# Varying a nanobody against methionine–tRNA ligase

The surface that this nanobody covers on methionine–tRNA ligase is built from short strands and the loops between them. It includes a polar, lysine-rich loop, a patch of leucine and methionine side chains, and a stretch of exposed backbone available for hydrogen bonding.

Target sequence: MERINYEDFKKVNLKIATIRSAINIDKSKNLIKLQIDLGTEERQILAGIKQYYKPEDLVGKQIVVVTNLKPATLMGEKSDGMLLAADIDGEPILLNLDKPVPPGTEVK

Starting nanobody, 120 residues: EVQLVESGGGVVQPGGSLRLSCAASGFTFDDYFMSWVRQAPGKGPEWVSSISDDGDVTYYADSVKGRFTISRDNSKNTLYLQMNSLRPEDTALYYCAREHKLHPGNIDKSSQGTLVTVSS

Computed backbone of the complex, before any changes:
């Protein structure tokens, strides 16, 4: 196992976002399009969680997001961040908070 | 263990054709977008083509449009690249790649690569 310095970890910006809308992408088995609230801004991200979560169950949920990845474009849609999930054999399990926090709250 | 093993590379004359295959194991293949990437001698990696998880949507770099066709057979866990009208500038190490499930458009795992040489 390769060990990293704390300075390397600090390069990754993690924040809590609130999902404001979620829409299935019809031509993909796995992608959901999310509009997320980061407090001072809103963004769109794509996430391969469609087979495990319905859009209506996602709205209002708080998620952990990597906010400083380079954006990607897929299926004509921009993705400007990556949500984090536990991975059990390829099944993403979303992370929950014990208590709600303001959108944009830093994760360290 | 996630594995991607490619085959079908070789030496071909300009104007010729090759078909590359990439066998996937150790993961649920049809959950993922897949890509082909190539690296010519002395150059950085160049994205070639991508295909959506169910195979319905394909993307191509401008340099290969109309000559290359990406496809997949999810029942066989196999990705393909049909390369027609090959040119010397197509000479490269070709590798297949799995895109990240939570941030597609980004490579999660890749194969070792198979060499394609186009020369007279």
């Amino acid at each position: 196992m390769e060990r990293i310095n704390y300075e390397d970890f600090k390069k990754v910006n993690l924040k809590i976002a609130t999902i404001r809308s979620a829409i299935n992408i019809d031509k993909s088995k796995n992608l959901i399009k999310l509009q997320i609230d980061l407090g001072t801004e809103e963004r769109q991200i794509l996430a391969g969680i469609k087979q495990y979560y319905k859009p209506e169950d996602l709205v209002g949920k708080q998620i952990v997001v990597v906010t400083n990845l380079k954006p990607a474009t897929l299926m004509g849609e921009k993705s400007d961040g990556m949500l984090l999930a536990a991975d059990i054999d390829g099944e993403p399990i979303l992370l929950n908070l014990d208590k709600p926090v303001p959108p944009g709250t830093e994760v360290k | 263990e996630v594995q991607l093993v490619e085959s079908g590379g070789g030496v071909v004359q300009p104007g010729g054709s090759l078909r590359l295959s990439c066998a996937a194991s150790g993961f649920t293949f049809d959950d993922y977008f897949m890509s082909w990437v190539r690296q010519a001698p002395g150059k950085g990696p160049e994205w070639v083509s991508s295909i959506s998880d169910d195979g319905d949507v394909t993307y191509y770099a401008d340099s290969v449009k109309g000559r290359f066709t990406i496809s997949r057979d999810n029942s066989k866990n196999t990705l393909y690249l049909q390369m027609n009208s090959l040119r010397p500038e197509d000479t490269a190490l070709y590798y297949c790649a799995r895109e990240h499930k939570l941030h597609p458009g980004n490579i999660d795992k890749s194969s070792q690569g198979t060499l394609v040489t186009v020369s007279s």

All structures and outcomes here came from computation, and none from measurement. Residues are numbered sequentially along each chain, without an antibody numbering scheme. Each variant was made from the best design so far, called the reference, and compared with it.

In the starting model, binder Asp30, Asp31 and Asp53 met the target loop around Lys29 and Asn30. Binder Phe33 and Pro104 rested against target Leu31 and Leu74. In the binder's third hypervariable loop, Lys101 paired its backbone with that of target Gly48, while Leu102 and His103 lay against target Leu83 and Met82, respectively.

1. A first pass on binder Glu99 to Phe, Leu102 to Val and Pro104 to Trp predicted weaker binding. In the reference, Glu99 had only grazed target Leu74, but Leu102 and Pro104 both sat against target leucines. The variant could not be placed reliably, so its contacts were unknown. A bulky tryptophan in place of a compact proline may have crowded the interface, although no single mutation could be blamed.

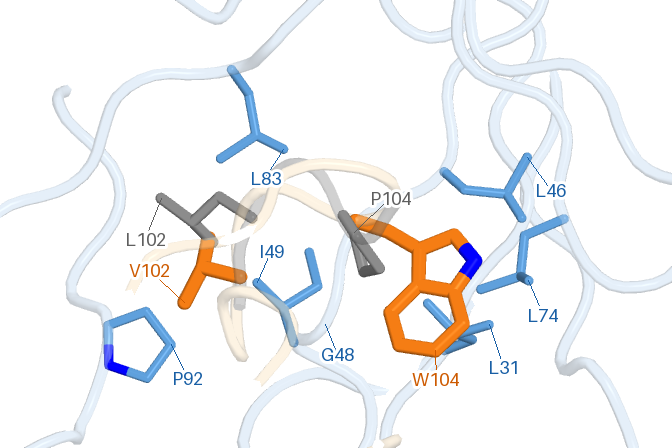
Binder Leu102 to Val and Pro104 to Trp, with old side chains in gray, new ones in orange, and target residues including Leu31, Leu74 and Leu83 in blue. The close-ups each come from a single predicted structure, whose polar contacts are dashed; the text follows the consensus of the predictions, so the two can differ.

2. The binder Asp31 to Ser variant showed no real gain or loss in predicted binding. Serine kept the backbone hydrogen bond to target Asn30 but gave up the salt bridge to Lys29 and the hydrogen bond to Gln51. Binder Leu102 also picked up target Met82. The lost polar bonds may have been worth little, as is common where water competes for them. The reference stayed.

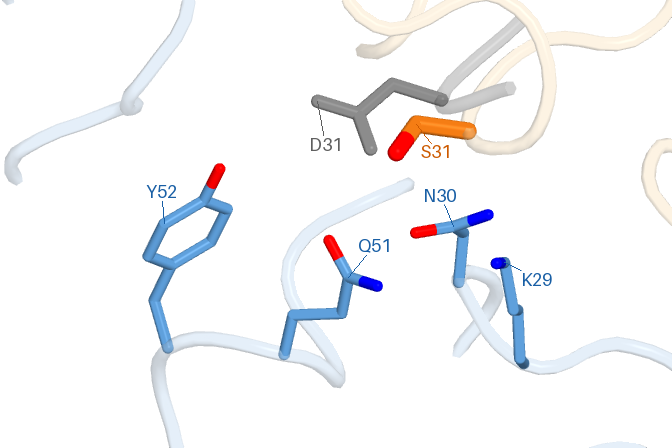
Binder Asp31 to Ser beside target Lys29, Asn30, Gln51 and Tyr52.

3. After binder Ser52 to Gln, the predicted affinity was lower. Serine had made only marginal contact with target Lys27 and Met75, and the variant gave no trustworthy bound structure. The longer glutamine may have lacked room, but there were no contacts to confirm this.

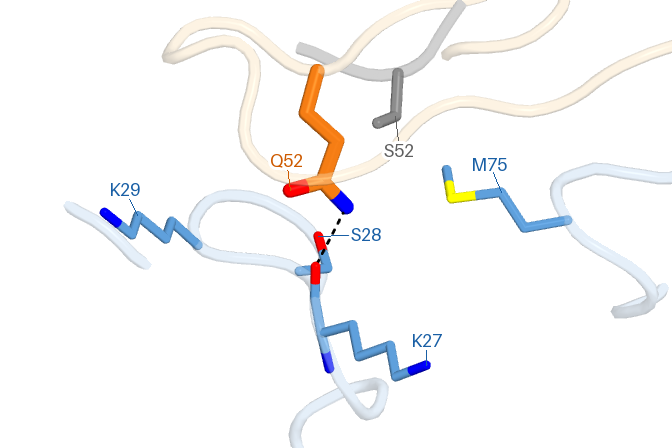
Binder Ser52 to Gln near target Lys27, Ser28, Lys29 and Met75.

4. With binder Leu102 to Ile, the modelled complex seemed about as tightly bound. The side chain left target Leu83 for Asp87 and Pro92, and the backbone hydrogen bond to target Gly48 passed from binder residue 101 to 102. Binder Asp31 lost its salt bridge, and Asp53 its bond to the backbone of target Asn30. Moving a branch point thus rearranged several contacts for no net benefit, and leucine was retained.

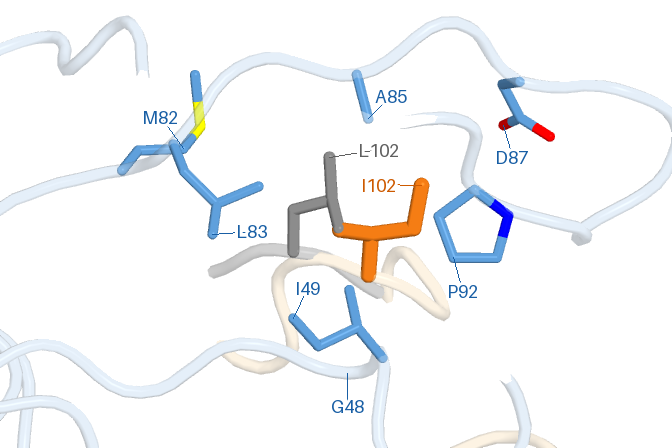
Binder Leu102 to Ile among target Gly48, Leu83, Asp87 and Pro92.

5. Carrying Phe33 to Asp, Val57 to Ser and Lys101 to Thr, the binder was predicted to bind worse than the reference. Phe33 had covered target Leu31, Leu74 and Met75, Val57 had touched Lys27 and Met75, and Lys101 had bonded to Gly48 and Gly90. No dependable binding geometry emerged. Placing a charge against a hydrophobic patch is usually costly, which made Asp33 a plausible cause, but it was never tested alone.

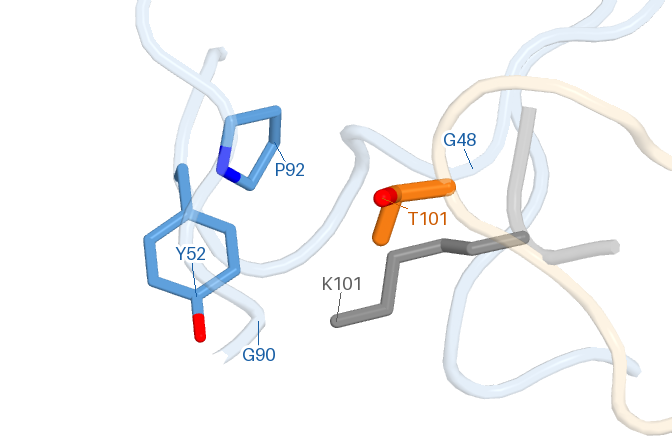
Binder Lys101 to Thr with target Gly48, Tyr52, Gly90 and Pro92.

6. A quick calculation on binder Asp31 to Asn suggested a neutral effect on binding. Asparagine has nearly the shape of aspartate without its charge. It lost the salt bridge to target Lys29 and the hydrogen bonds, and merely brushed target Asn30, Gln51 and Tyr52. As with serine, those bonds appeared dispensable, and the reference was unchanged.

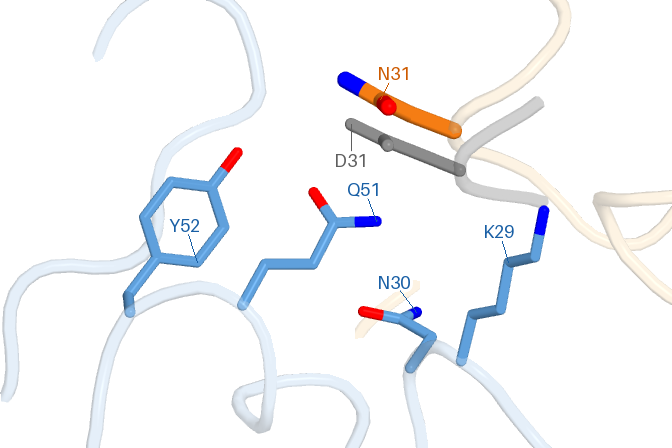
Binder Asp31 to Asn facing target Lys29, Asn30, Gln51 and Tyr52.

7. The binder His103 to Phe variant was a keeper, predicted to bind the target better. Histidine had lain against target Leu69, Ser79 and Met82 and hydrogen-bonded to the backbone of Gly81. Phenylalanine gave up that bond, kept the packing and extended it to Ala72 and Gly81, while binder Lys101 gained contact with target Pro92. A nonpolar ring probably suited this largely hydrophobic site better than a polar one. This variant became the reference.

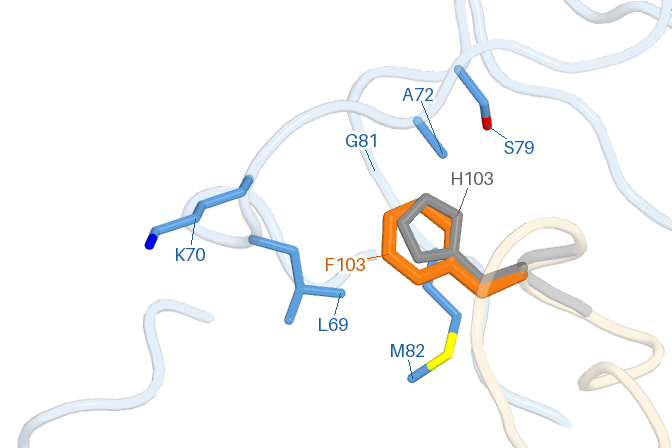
Binder His103 to Phe among target Leu69, Ala72, Ser79, Gly81 and Met82.

8. After binder Asp54 to Leu, the computed affinity was higher. Aspartate had scarcely reached target Lys27, whereas leucine settled against Ser28 and Lys29. Next door, binder Asp53 traded a hydrogen bond to target Asn30 for packing against Lys29 and a bond to its backbone. An acid might look like the natural partner for a lysine-rich loop, but lysine also has a long hydrocarbon stem, which leucine may have exploited. Leu54 was carried forward with Phe103.

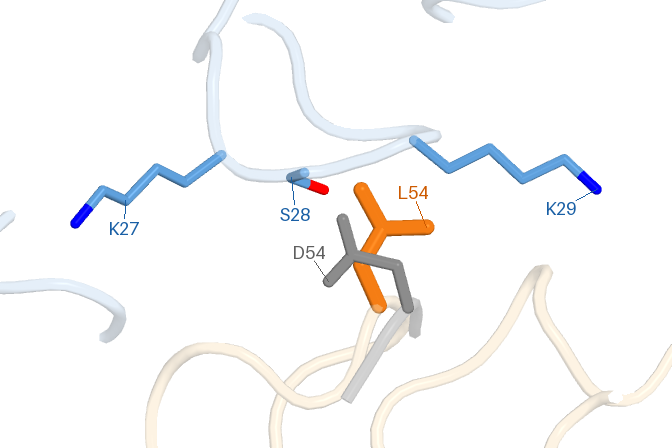
Binder Asp54 to Leu beside target Lys27, Ser28 and Lys29.

9. With binder Asp30 to Ser, Leu102 to Ala and Gly105 to Tyr, the complex was predicted to be far more loosely bound. Asp30 had formed a salt bridge with target Lys29, Leu102 had contacted Leu83 and Pro92, and Gly105 had skimmed Ala72 and Leu74. The variant's position on the target was uncertain. Lost packing at 102 and added bulk at 105 were both possible causes, which this variant could not separate.

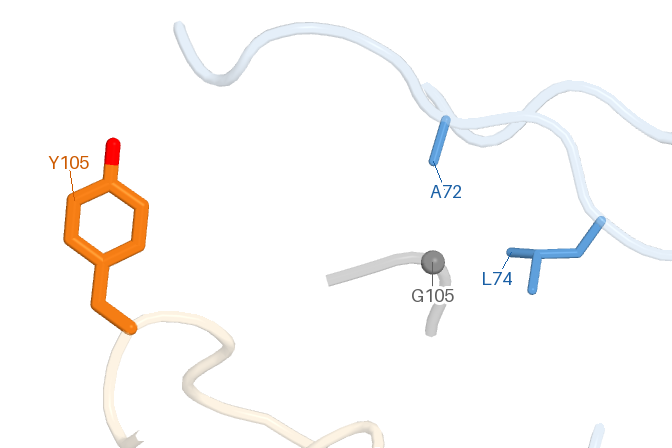
Binder Gly105 to Tyr, laid onto the earlier design's pose, near target Ala72 and Leu74.

10. Carrying Phe103 to Gln, the binder was expected to bind worse than the reference. Phenylalanine contacted target Leu69, Gly81 and Met82 in the current reference, and glutamine kept only Met82. Together with the histidine comparison, this suggested that the site rewarded broad nonpolar contact over hydrogen-bonding capacity.

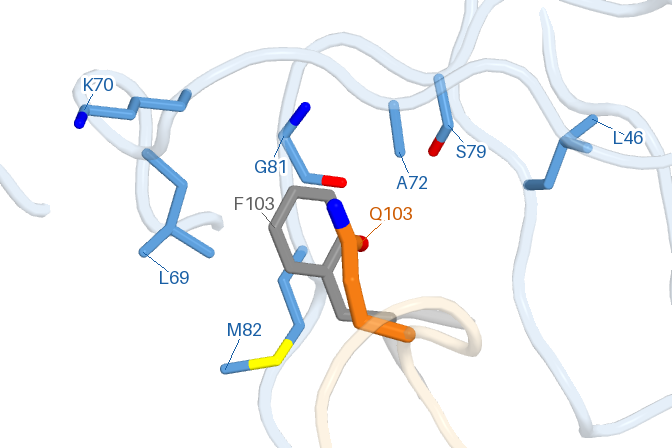
Binder Phe103 to Gln with target Leu69, Ser79, Gly81 and Met82.

11. A quick pass on binder Asp31 to Pro predicted a loss of binding. Proline leaned on target Asn30 but made none of aspartate's polar bonds. Binder Asp30 and Leu102 lost packing against target Lys29 and Pro92, respectively, although binder Leu54 gained Lys27. Since serine and asparagine had been tolerated, the missing charge was an unlikely explanation. Proline's restricted backbone more probably disturbed the loop.

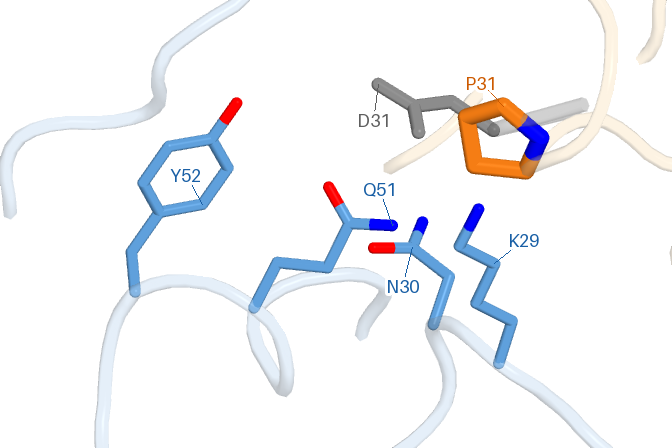
Binder Asp31 to Pro next to target Lys29, Asn30, Gln51 and Tyr52.

12. The binder Leu102 to Ile variant, now made alongside Leu54 and Phe103, was dropped for weaker predicted binding. Isoleucine kept target Leu83 and Pro92 but again took the Gly48 backbone bond from binder Lys101, which also lost its packing there. New contacts from binder Ser52 to target Met75 and binder Lys101 to target Tyr52 apparently did not compensate. The same mutation had been neutral in variant 4, so its effect seemed to depend on the surrounding sequence.

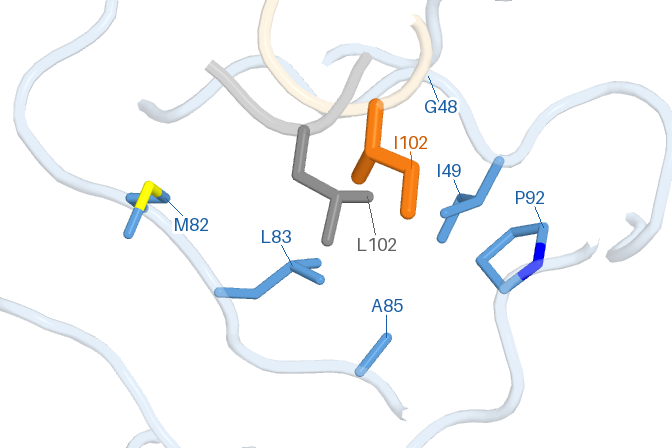
Binder Leu102 to Ile near target Gly48, Met82, Leu83 and Pro92.

13. After binder Asp30 to Ser, the predicted affinity was about the same. A hydrogen bond to target Lys29 replaced the salt bridge and packing, and seemed an adequate substitute. This pointed to the mutations at 102 and 105, or to the combination, as the source of the large loss in variant 9. The reference kept Asp30.

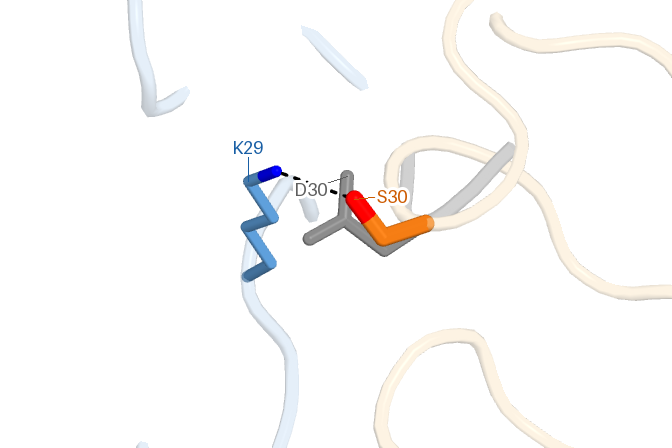
Binder Asp30 to Ser opposite target Lys29.

14. With binder Lys101 to Phe, the modelled complex seemed more loosely bound. Phenylalanine preserved the backbone bond to target Gly48 and the contact with Pro92, and it reached Asp87. However, it lost the packing against Gly48 and the hydrogen bond to the backbone of Gly90, while binder Leu102 parted from target Pro92. The ring apparently gave back less than lysine had supplied.

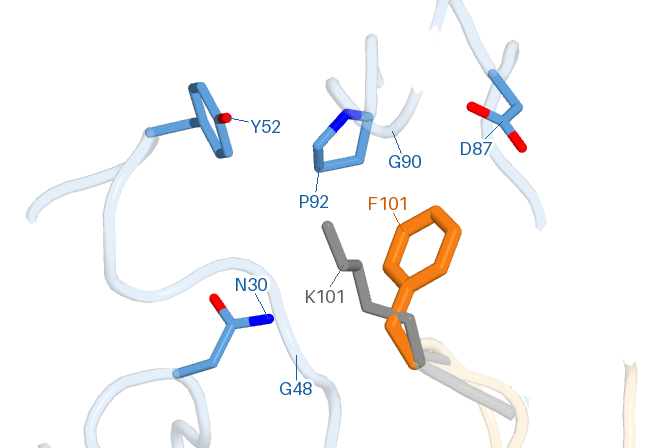
Binder Lys101 to Phe among target Gly48, Asp87, Gly90 and Pro92.

15. Carrying His100 to Val, the binder was predicted to bind much like the reference. Both side chains lay at the very edge of contact with target Met82, so there was probably little to lose and little gained. Valine was not adopted.

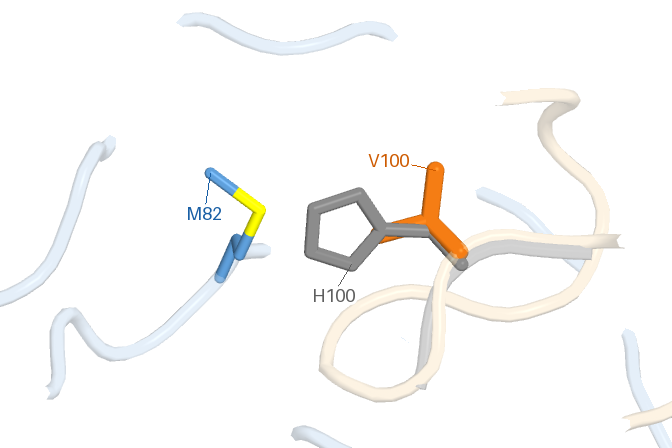
Binder His100 to Val near target Met82.

16. A quick calculation on binder Gly105 to Met indicated that it hurt binding. Glycine had hardly met target Ala72 and Leu74. Methionine made real contact with Leu74, but binder Leu102 lost target Pro92. Glycine permits backbone shapes that other residues resist, so the extra contact may have come at the price of a strained loop.

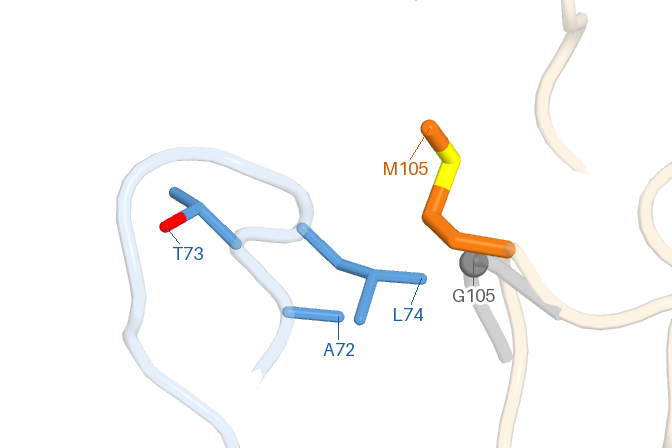
Binder Gly105 to Met beside target Ala72, Thr73 and Leu74.

17. The variant combining binder His100 to Phe, Lys101 to Tyr and Phe103 to Met was a keeper, with stronger predicted binding. Phe100 rested on target Met82, which histidine had only approached. Tyr101 held the backbone bond to target Gly48 and lay across Gly48, Asp87, Gly90 and Pro92, though without lysine's bond to Gly90. Met103, also nonpolar, kept target Leu69, Gly81 and Met82. Elsewhere, binder Asp56 gained target Lys27, binder Leu102 exchanged Pro92 for Met82, and binder Asp31 lost its bond to Gln51. This comparison alone could not apportion the credit, and all three mutations entered the reference.

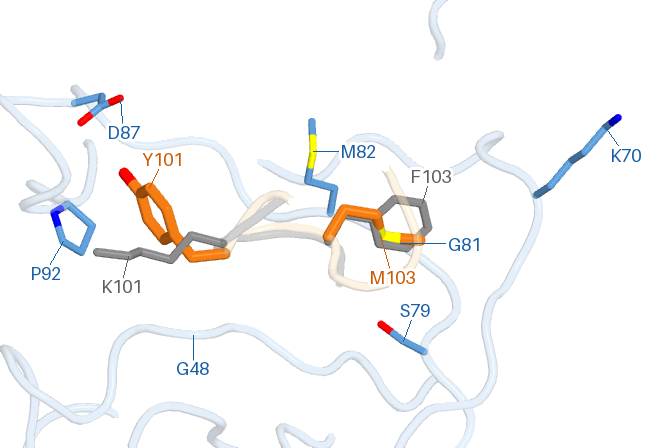
Binder Lys101 to Tyr and Phe103 to Met with target Gly48, Gly81, Met82, Asp87 and Pro92.

18. After binder Tyr101 to Lys, the computed affinity was far lower. Lysine kept its contacts with target Gly48 and regained the hydrogen bond to Gly90, but the packing against Asp87, Gly90 and Pro92 disappeared. Binder Asp56 and Leu102 lost target Lys27 and Met82, respectively, while binder Asp31 recovered Gln51. This reversal isolated Tyr101 as important alongside Phe100 and Met103. Aromatic character alone seemed insufficient, given variant 14. Tyrosine's additional coverage of target Gly48 and Gly90 may explain the difference, although the two rings were tested with different neighbours.

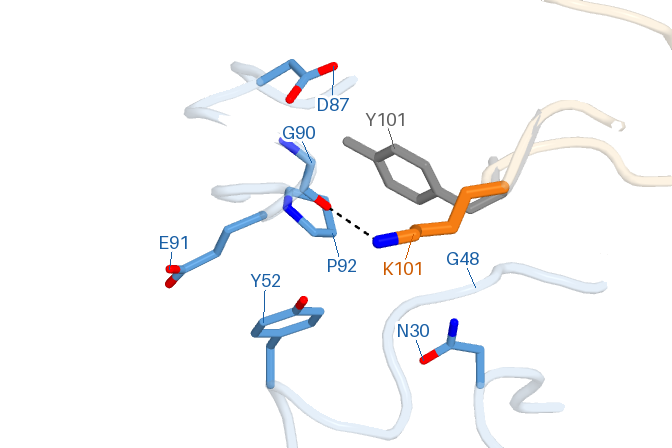
Binder Tyr101 to Lys among target Gly48, Asp87, Gly90 and Pro92.

The best design overall was variant 17, which differed from the start by Asp54 to Leu, His100 to Phe, Lys101 to Tyr and His103 to Met. Its predicted binding was far better than that of the start, and its interface was modelled with moderate confidence.

Final nanobody: EVQLVESGGGVVQPGGSLRLSCAASGFTFDDYFMSWVRQAPGKGPEWVSSISDLGDVTYYADSVKGRFTISRDNSKNTLYLQMNSLRPEDTALYYCAREFYLMPGNIDKSSQGTLVTVSS

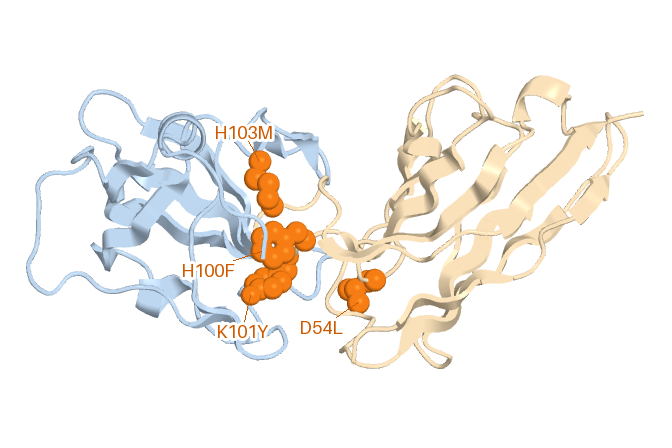
The whole final complex, with the target in pale blue, the binder in pale orange and the side chains that differ from the start as orange spheres.

Against this target, the predictions favor broad packing by the binder's third loop, together with a backbone hydrogen bond from position 101 to target Gly48. Tyrosine is the best-supported choice at 101, spanning target Gly48, Asp87, Gly90 and Pro92. Position 103 calls for a sizeable nonpolar side chain against target Leu69, Gly81 and Met82. Phenylalanine helped there by itself, whereas Met103 and Phe100 were supported only as part of a combination. Binder Phe33 and Pro104 cover target Leu31 and Leu74 and seem worth preserving, although neither was mutated alone.

At the target's lysine-rich loop, the predictions favor leucine over aspartate at binder position 54, beside the hydrogen bonds of Asp53, while either salt bridge from position 30 or 31 could be given up at little cost. They argue against proline at binder position 31, glutamine at 52 or 103, and phenylalanine as a lone change at 101, and they favor keeping leucine at 102 and glycine at 105.